The Asp23/Gls24 family envelope stress response protein from Bacillota poses a chemical problem in two parts. The site has a strand edge, whose backbone groups need hydrogen-bond partners, and beside it a largely nonpolar surface that runs onto neighbouring helices.

Target sequence: MKSSSMNTHMGNISIDNEVIAQYAGSVAMECFGIVGMAGINVRDGVFGLLKKESMTRGINVSLTPEGKLVIDFHVIVSYGVNIPTVADNLIDSVRYKVEEFTGLEIEKMNVFVEGVKVID

Starting minibinder, 89 residues: SVGEVIAIIGRLLALVAKVLILQVKKADPENPEKVRKAAREIKKLVERKFEEAKKKLEETGGKEIVTIIIQTEFNGKIYRPTVKYTPAN

Computed backbone of the complex, before any changes:
């Protein structure tokens, strides 16, 4: 089980990454152009679209020693979207909602576009 | 201070409660009354667990490990999100 932790001068406080990843993922899934999260298939090393119940495997959450969040998203986007725009909107939405919700500051977010899906 | 640790734990447990409620809503979207009942029980459990953790932190001066497990079962699935405090040493 992975967890995120923050240091205080009195000690370390940790929380299951799944909790933060579930919330961040729910925000990301509402963003235009995001088809879903991507996960690596260890058998062939190829990224694929994760099922909704497994989407947090495509989200990496950690805390800095200063107690700030670092969130990495691996996403599949819709064919034909403006990828930089989709990524910027995802970052803005997640930063706004997660920081307001948790009271934790996000130090860094990375969006890795792992694939494109054609929508008929 | 112990007060700062308690405040951080309180925020993280509030997050746990909101996420558990979201997961329960997703697990049975066609049964809003059952979901609403589960949400109330999750809130009560988290509140009780927070007060237990606060009391232990105050009594020990933050010098002992405090592990907070919010275990909830809904529609046969068990959720066990965990928050843990470990003193510096």
């Amino acid at each position: 089980m992975k967890s995120s932790s923050m240091n205080t001068h009195m000690g370390n406080i940790s929380i299951d990454n799944e909790v933060i990843a579930q919330y961040a993922g729910s925000v990301a899934m509402e963003c235009f152009g995001i088809v879903g999260m991507a996960g690596i298939n260890v058998r062939d090393g190829v990224f694929g679209l994760l099922k909704k119940e497994s989407m947090t495997r495509g989200i990496n959450v950690s805390l800095t020693p200063e107690g700030k969040l670092v969130i990495d998203f691996h996403v599949i986007v819709s064919y034909g979207v403006n990828i930089p725009t989709v990524a910027d909107n995802l970052i803005d939405s997640v930063r706004y909602k997660v920081e307001e919700f948790t009271g934790l500051e996000i130090e860094k977010m990375n969006v890795f576009v792992e694939g494109v899906k054609v929508i008929d | 201070s112990v007060g700062e640790v308690i405040a951080i734990i309180g925020r993280l447990l509030a997050l746990v409660a909101k996420v558990l409620i979201l997961q329960v809503k997703k697990a049975d979207p066609e049964n809003p009354e059952k979901v609403r009942k589960a949400a109330r029980e999750i809130k009560k459990l988290v509140e009780r667990k927070f007060e237990e953790a606060k009391k232990k932190l105050e009594e020990t001066g933050g010098k002992e490990i405090v592990t907070i497990i919010i275990q909830t079962e809904f529609n046969g699935k068990i959720y066990r999100p965990t928050v843990k405090y470990t003193p510096a040493n």

All structures and outcomes here are computed predictions, not laboratory measurements.

At the start, binder T82, K84, T86 and A88, in strand 3 and the following loop, pair through their backbones with target D16, S14, N12 and M10. Binder helix 1 lies across the nonpolar surface, from target M10 and I13 to target V19, Y23 and F101. Below, target residues are always marked as such, and all others belong to the binder. Each trial modifies the current lead, initially the starting design.

## Trial 1: positions 8 and 15

With I8F+L15Y, predicted binding is weaker, and the current lead stands. In helix 1, F8 keeps the isoleucine's contacts with target M6 and I13. Y15 retains the leucine's partners, adds target I15 and I20, and hydrogen-bonds to the backbone of target V19 and I20. However, V5 loses target I13 and L12 loses target I15, suggesting that the added bulk displaces neighbouring side chains.

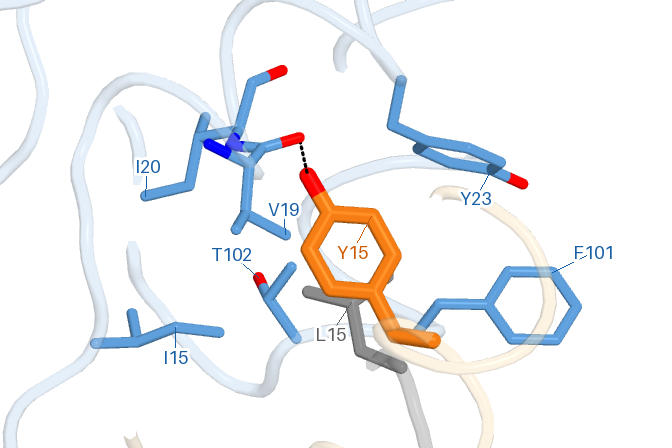
L15Y, with the old side chain gray, the new one orange, and target residues including V19, I20, Y23 and F101 blue. In every panel, a dashed line is a polar contact in that particular model; only those that persist from model to model count as bonds in the text.

## Trial 2: positions 18, 24 and 88

K18P+V24A+A88K is predicted to be neutral and is not kept. Proline at helix position 18 trades target F101 for target Y23, while position 24 has no stable target partner before or after. K88 preserves the backbone bond to target M10, adds contact with target H9 and M10, and hydrogen-bonds to the histidine's backbone. These additions may be worth little, or may be offset by proline's cost to the helix.

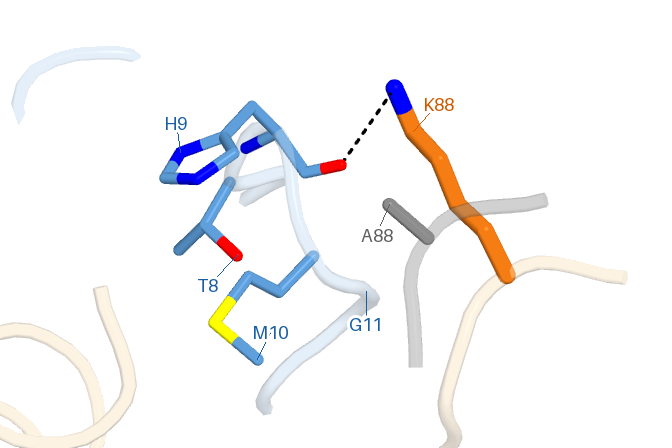
A88K beside target T8, H9, M10 and G11.

## Trial 3: positions 16, 18 and 26

V16E+K18F+K26I brings a large predicted loss and is discarded. In the current lead, these helix 1 residues meet different patches: V16 rests against target V19, K18 against target F101, and K26 grazes target Q22 and M55. The variant cannot be placed reliably, so its contacts are unknown. Burying a glutamate against nonpolar target V19 is a plausible cause, though not an isolated one.

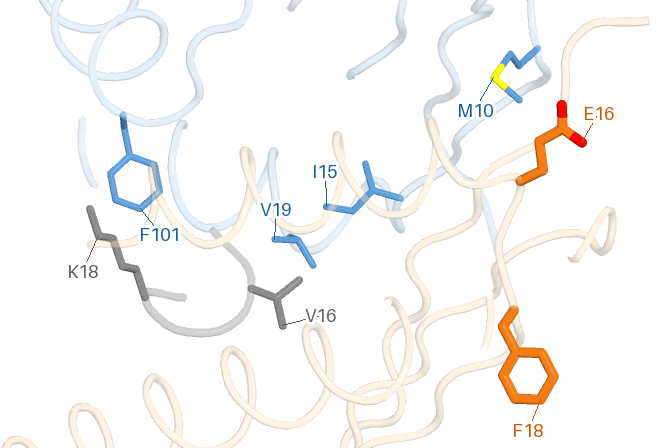
V16E and K18F, laid onto the earlier design's pose, with target I15, V19 and F101.

## Trial 4: positions 69, 86 and 88

Predicted binding is essentially unchanged by I69T+T86V+A88K, so the starting design remains the current lead. Position 69, in strand 1, has no persistent target contact in either form. V86 holds the same backbone bond to target N12 as threonine, which may explain why the hydroxyl seems dispensable. K88 keeps its backbone bond and again adds contact with target H9 and M10.

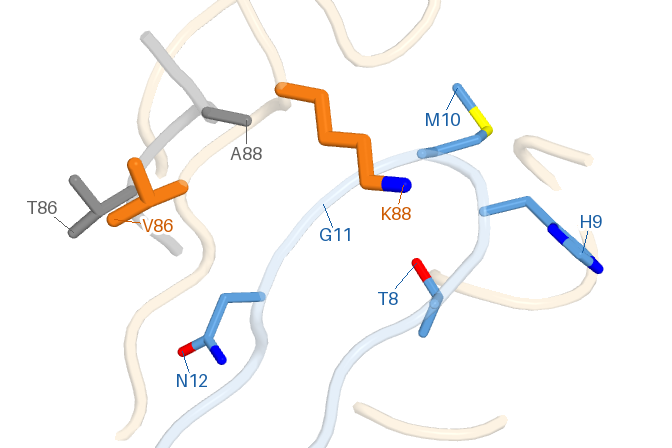
A88K and T86V along target T8 through N12.

## Trial 5: positions 12 and 85

L12V+Y85K is predicted to be deleterious and is dropped. The shorter V12 still reaches target I15. In strand 3, K85 keeps a hydrogen bond to the backbone of target M10 but leans on target I13, whereas the tyrosine covers target M10 and G11. Although A88 gains contact with target M10, V2, V5 and V19 lose target M10, I13 and Q22, respectively. Either change could be loosening the helix's fit.

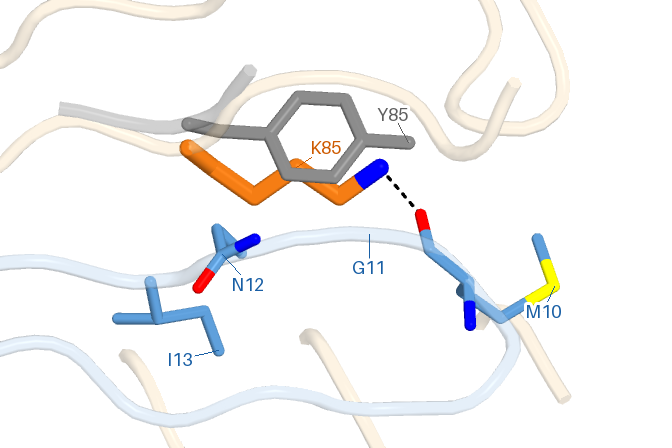
Y85K beside target M10, G11, N12 and I13.

## Trial 6: positions 5 and 81

V5F+P81W reduces predicted binding, leaving the current lead in place. F5 adds target T8 and G11 to the valine's partners, target M10 and I13. Loop residue W81 lies against target D16, E18 and V19, a region that proline only skims. A88 picks up target M10, but Y85 loses its hydrogen bond and its contacts with target M10 and G11. The phenylalanine may be crowding the tyrosine out.

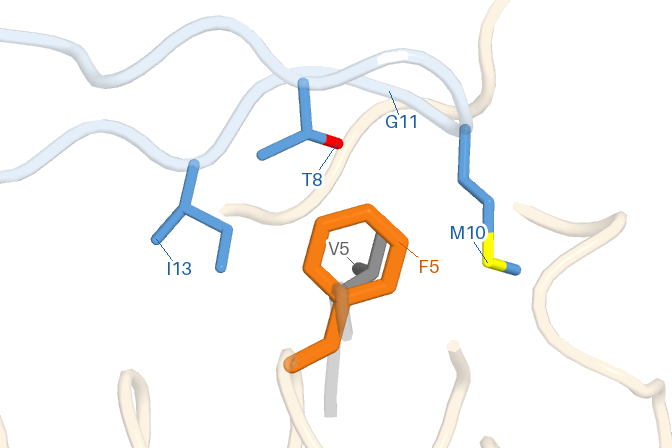
V5F with target T8, M10, G11 and I13.

## Trial 7: positions 2, 72 and 88

With V2I+T72Y+A88K, predicted binding is stronger, and this variant becomes the current lead. At the start of helix 1, I2 meets target M10 as valine does, perhaps covering it more fully. Position 72 in strand 1 still has no lasting target contact. K88 keeps its backbone bond and adds target H9, while K18 gains target Y23. A88K also appears in both neutral trials, so the other changes may matter more, but neither is isolated.

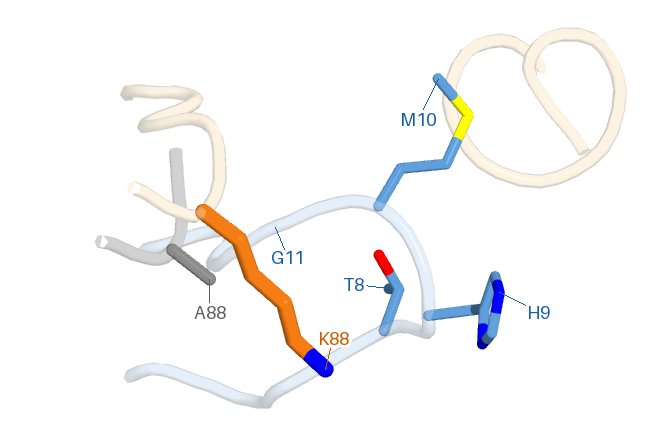
A88K next to target T8, H9, M10 and G11.

## Trial 8: positions 11, 80 and 84

R11M+R80L+K84R is predicted to be severely damaging and is not carried forward. M11 contacts target L104, replacing the arginine's faint contact with target F101 through G103. Loop position 80 still only brushes target D16, and R84 keeps the backbone bond to target S14. L15 gains target I20 and T102, but L15, K18 and V19 all lose target Y23. The helix apparently shifts away from that ring, which may account for the loss.

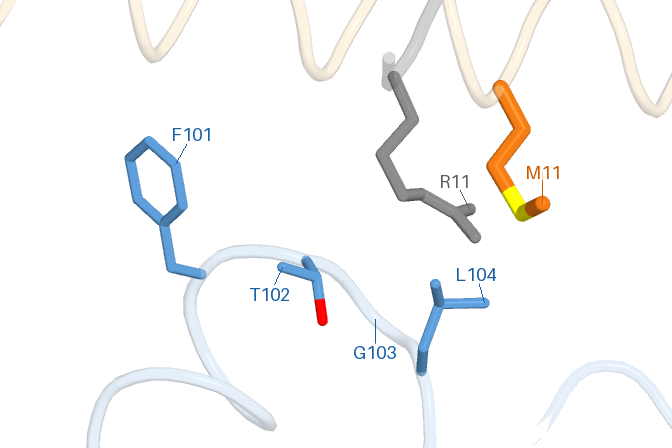
R11M near target F101, T102, G103 and L104.

## Trial 9: positions 18, 86 and 88

K18P+T86V+K88L gives a predicted loss, and the current lead stays. P18 retains target F101 but gives up target Y23. Positions 86 and 88 keep their backbone bonds, with L88 exchanging contact with target H9 for target M10 and G11. K18P and T86V each appear in neutral combinations on the starting design, so the cost may come from L88, or from position 18 now having more contact to lose.

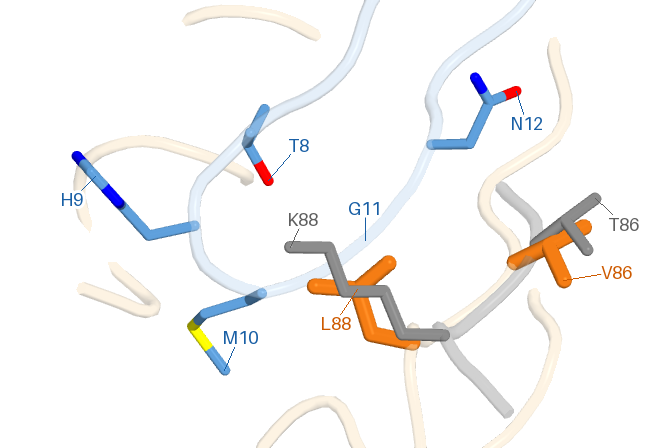
K88L and T86V along target T8 through N12.

## Trial 10: positions 15, 84 and 86

Predicted binding is far weaker with L15W+K84Y+T86H, which is set aside. In the current lead, L15 sits among target V19, Y23 and F101, while K84 and T86 pair with the backbone of target S14 and N12. No dependable arrangement emerges for the variant. Together with L15Y, this hints that position 15 lacks room for a large ring, though the strand changes could contribute.

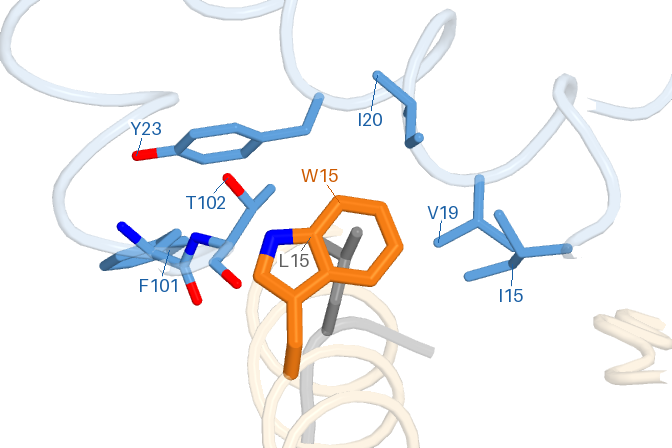
L15W among target residues including V19, Y23 and F101.

## Trial 11: positions 12 and 85

L12I+Y85T sharply reduces predicted binding and is rejected. Before the change, L12 touches target I15 and Y85 covers target M10 and G11; afterwards, the binder's placement is too uncertain to assign contacts. Threonine is probably too short to stand in for tyrosine, and isoleucine's branching near the backbone may also alter the helix's fit.

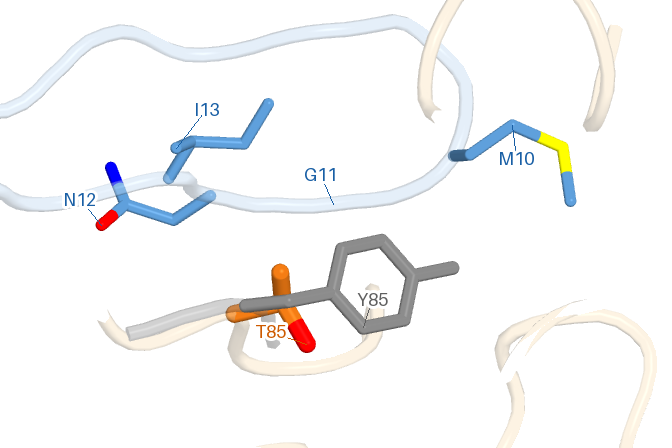
Y85T with target M10, G11, N12 and I13.

## Trial 12: positions 19 and 85

V19A+Y85T is predicted to be deleterious, so the current lead holds. Binder V19 contacts target V19, Q22 and Y23, whereas alanine only grazes the first two. T85 loses the tyrosine's hydrogen bond and its cover of target M10 and G11, scarcely reaching target N12 and I13. Both changes remove nonpolar surface from the interface, a likely cost that cannot be divided between them.

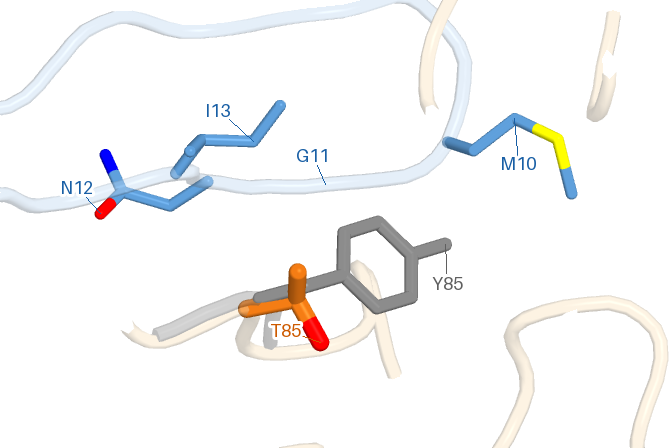
Y85T opposite target M10 through I13.

## Trial 13: positions 5, 11 and 88

A large predicted loss follows V5W+R11S+K88N, and none of the changes is kept. In the current lead, V5 fits against target M10 and I13, R11 skims target F101 through G103, and K88 touches target H9. The variant yields no trustworthy complex. Tryptophan may crowd position 5, as phenylalanine seems to, but both trials that replace R11 also fare very poorly.

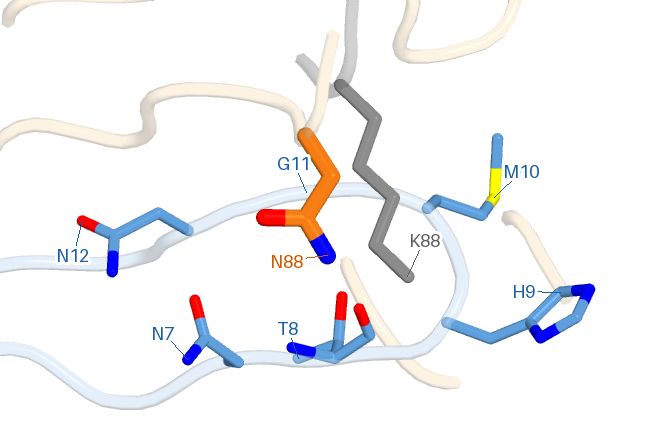
K88N, laid onto the earlier design's pose, with target N7 through N12.

## Trial 14: positions 14 and 83

A14G+V83L weakens predicted binding and is dropped. Position 14 has no regular target partner either way, and L83 meets target I15 as valine does. Elsewhere, L15 gains target I20 and T102, and K18 hydrogen-bonds to the backbone of target F101. Both lose target Y23, however, and V19 loses target Q22. A more flexible helix or a bulkier strand residue could cause this shift, which resembles that in trial 8.

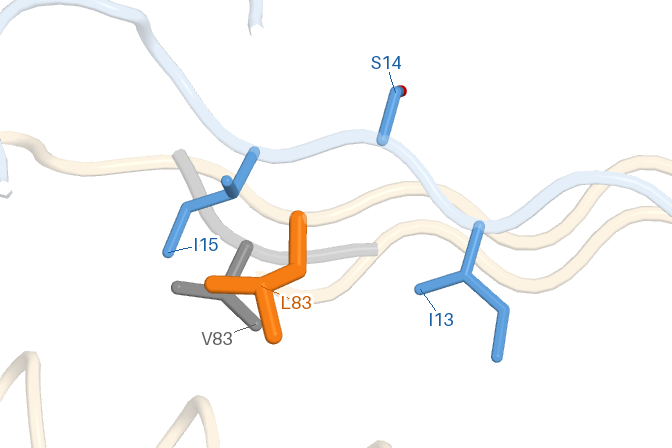
V83L beside target I13, S14 and I15.

## Trial 15: positions 18 and 88

K18I+K88A is predicted to be advantageous, and the variant becomes the current lead. I18 contacts target Y23 and F101, as lysine does. Restoring A88 gives up target H9 but preserves the backbone bond to target M10. An uncharged, branched side chain plausibly suits those aromatic rings better than lysine. The neutral trials containing A88K also point toward position 18, although K18I is not tested alone.

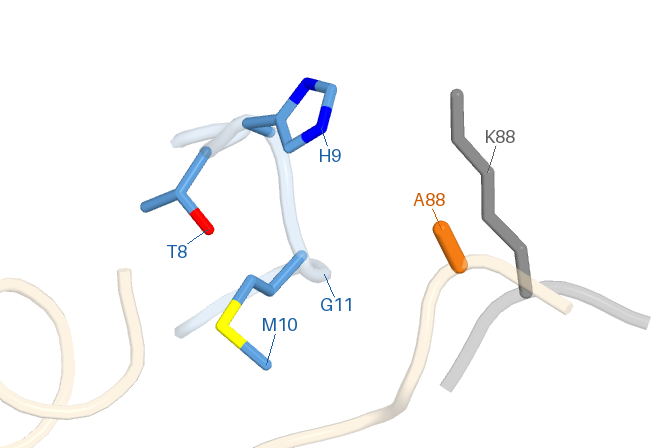
K88A beside target T8, H9, M10 and G11.

## Trial 16: positions 8 and 22

I8K+L22H is predicted to be tolerated, with no clear gain, and is not adopted. K8 keeps target M6 and I13 and adds target T8, perhaps because its methylene chain substitutes for isoleucine while its charge stays exposed. V5 trades target I13 for target T8. Further along helix 1, H22 is as marginal against target S26 as leucine is.

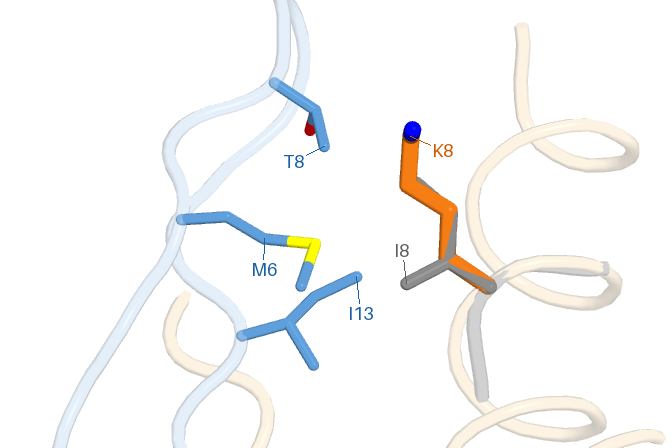
I8K with target M6, T8 and I13.

## The final design

The best design comes from trial 15 and differs from the start by V2I+K18I+T72Y. Its predicted binding is much stronger than the starting design's, and its interface is modelled with confidence.

Final sequence: SIGEVIAIIGRLLALVAIVLILQVKKADPENPEKVRKAAREIKKLVERKFEEAKKKLEETGGKEIVTIIIQYEFNGKIYRPTVKYTPAN

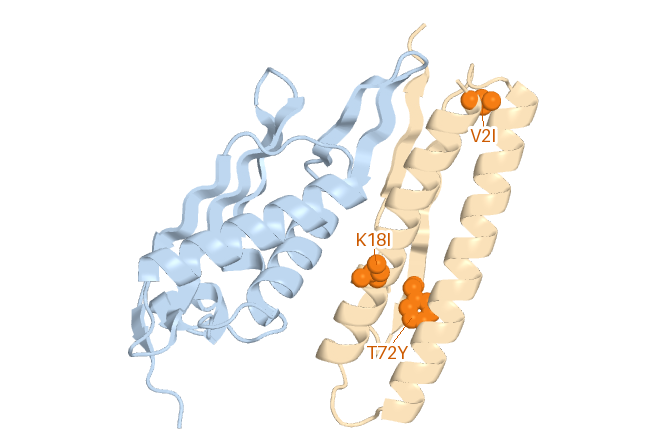
The final complex, with the target pale blue, the binder pale orange, and side chains that differ from the start as orange spheres.

## What this target wants

The predictions favor a paired strand alongside a helix with a mostly aliphatic face. Binder positions 82, 84, 86 and 88 supply backbone bonds to target D16, S14, N12 and M10. Their side chains have some latitude, with threonine or valine tolerated at 86 and alanine or lysine at 88. Between them, V83 covers target I15 and Y85 covers target M10 and G11. Every variant replacing that tyrosine has weaker predicted binding, though each carries another change.

On the helix, the predictions favor medium-sized nonpolar residues: I2, V5, I8 and I9 over target M6, M10 and I13; L12 against target I15; and L15, V16, I18 and V19 around target V19, Y23 and F101. Position 8 also accepts lysine. At the polar rim, Q23 touches target Q22 and K26 hydrogen-bonds to it.

Because all changes come in combinations, the cautions are inferences. The predictions disfavor large rings at 5 and 15, a charge at 16, shortened side chains at 19 and 85, replacement of R11 or L12, and changes that draw the helix away from target Y23. New contacts seem to offer little when they displace existing ones.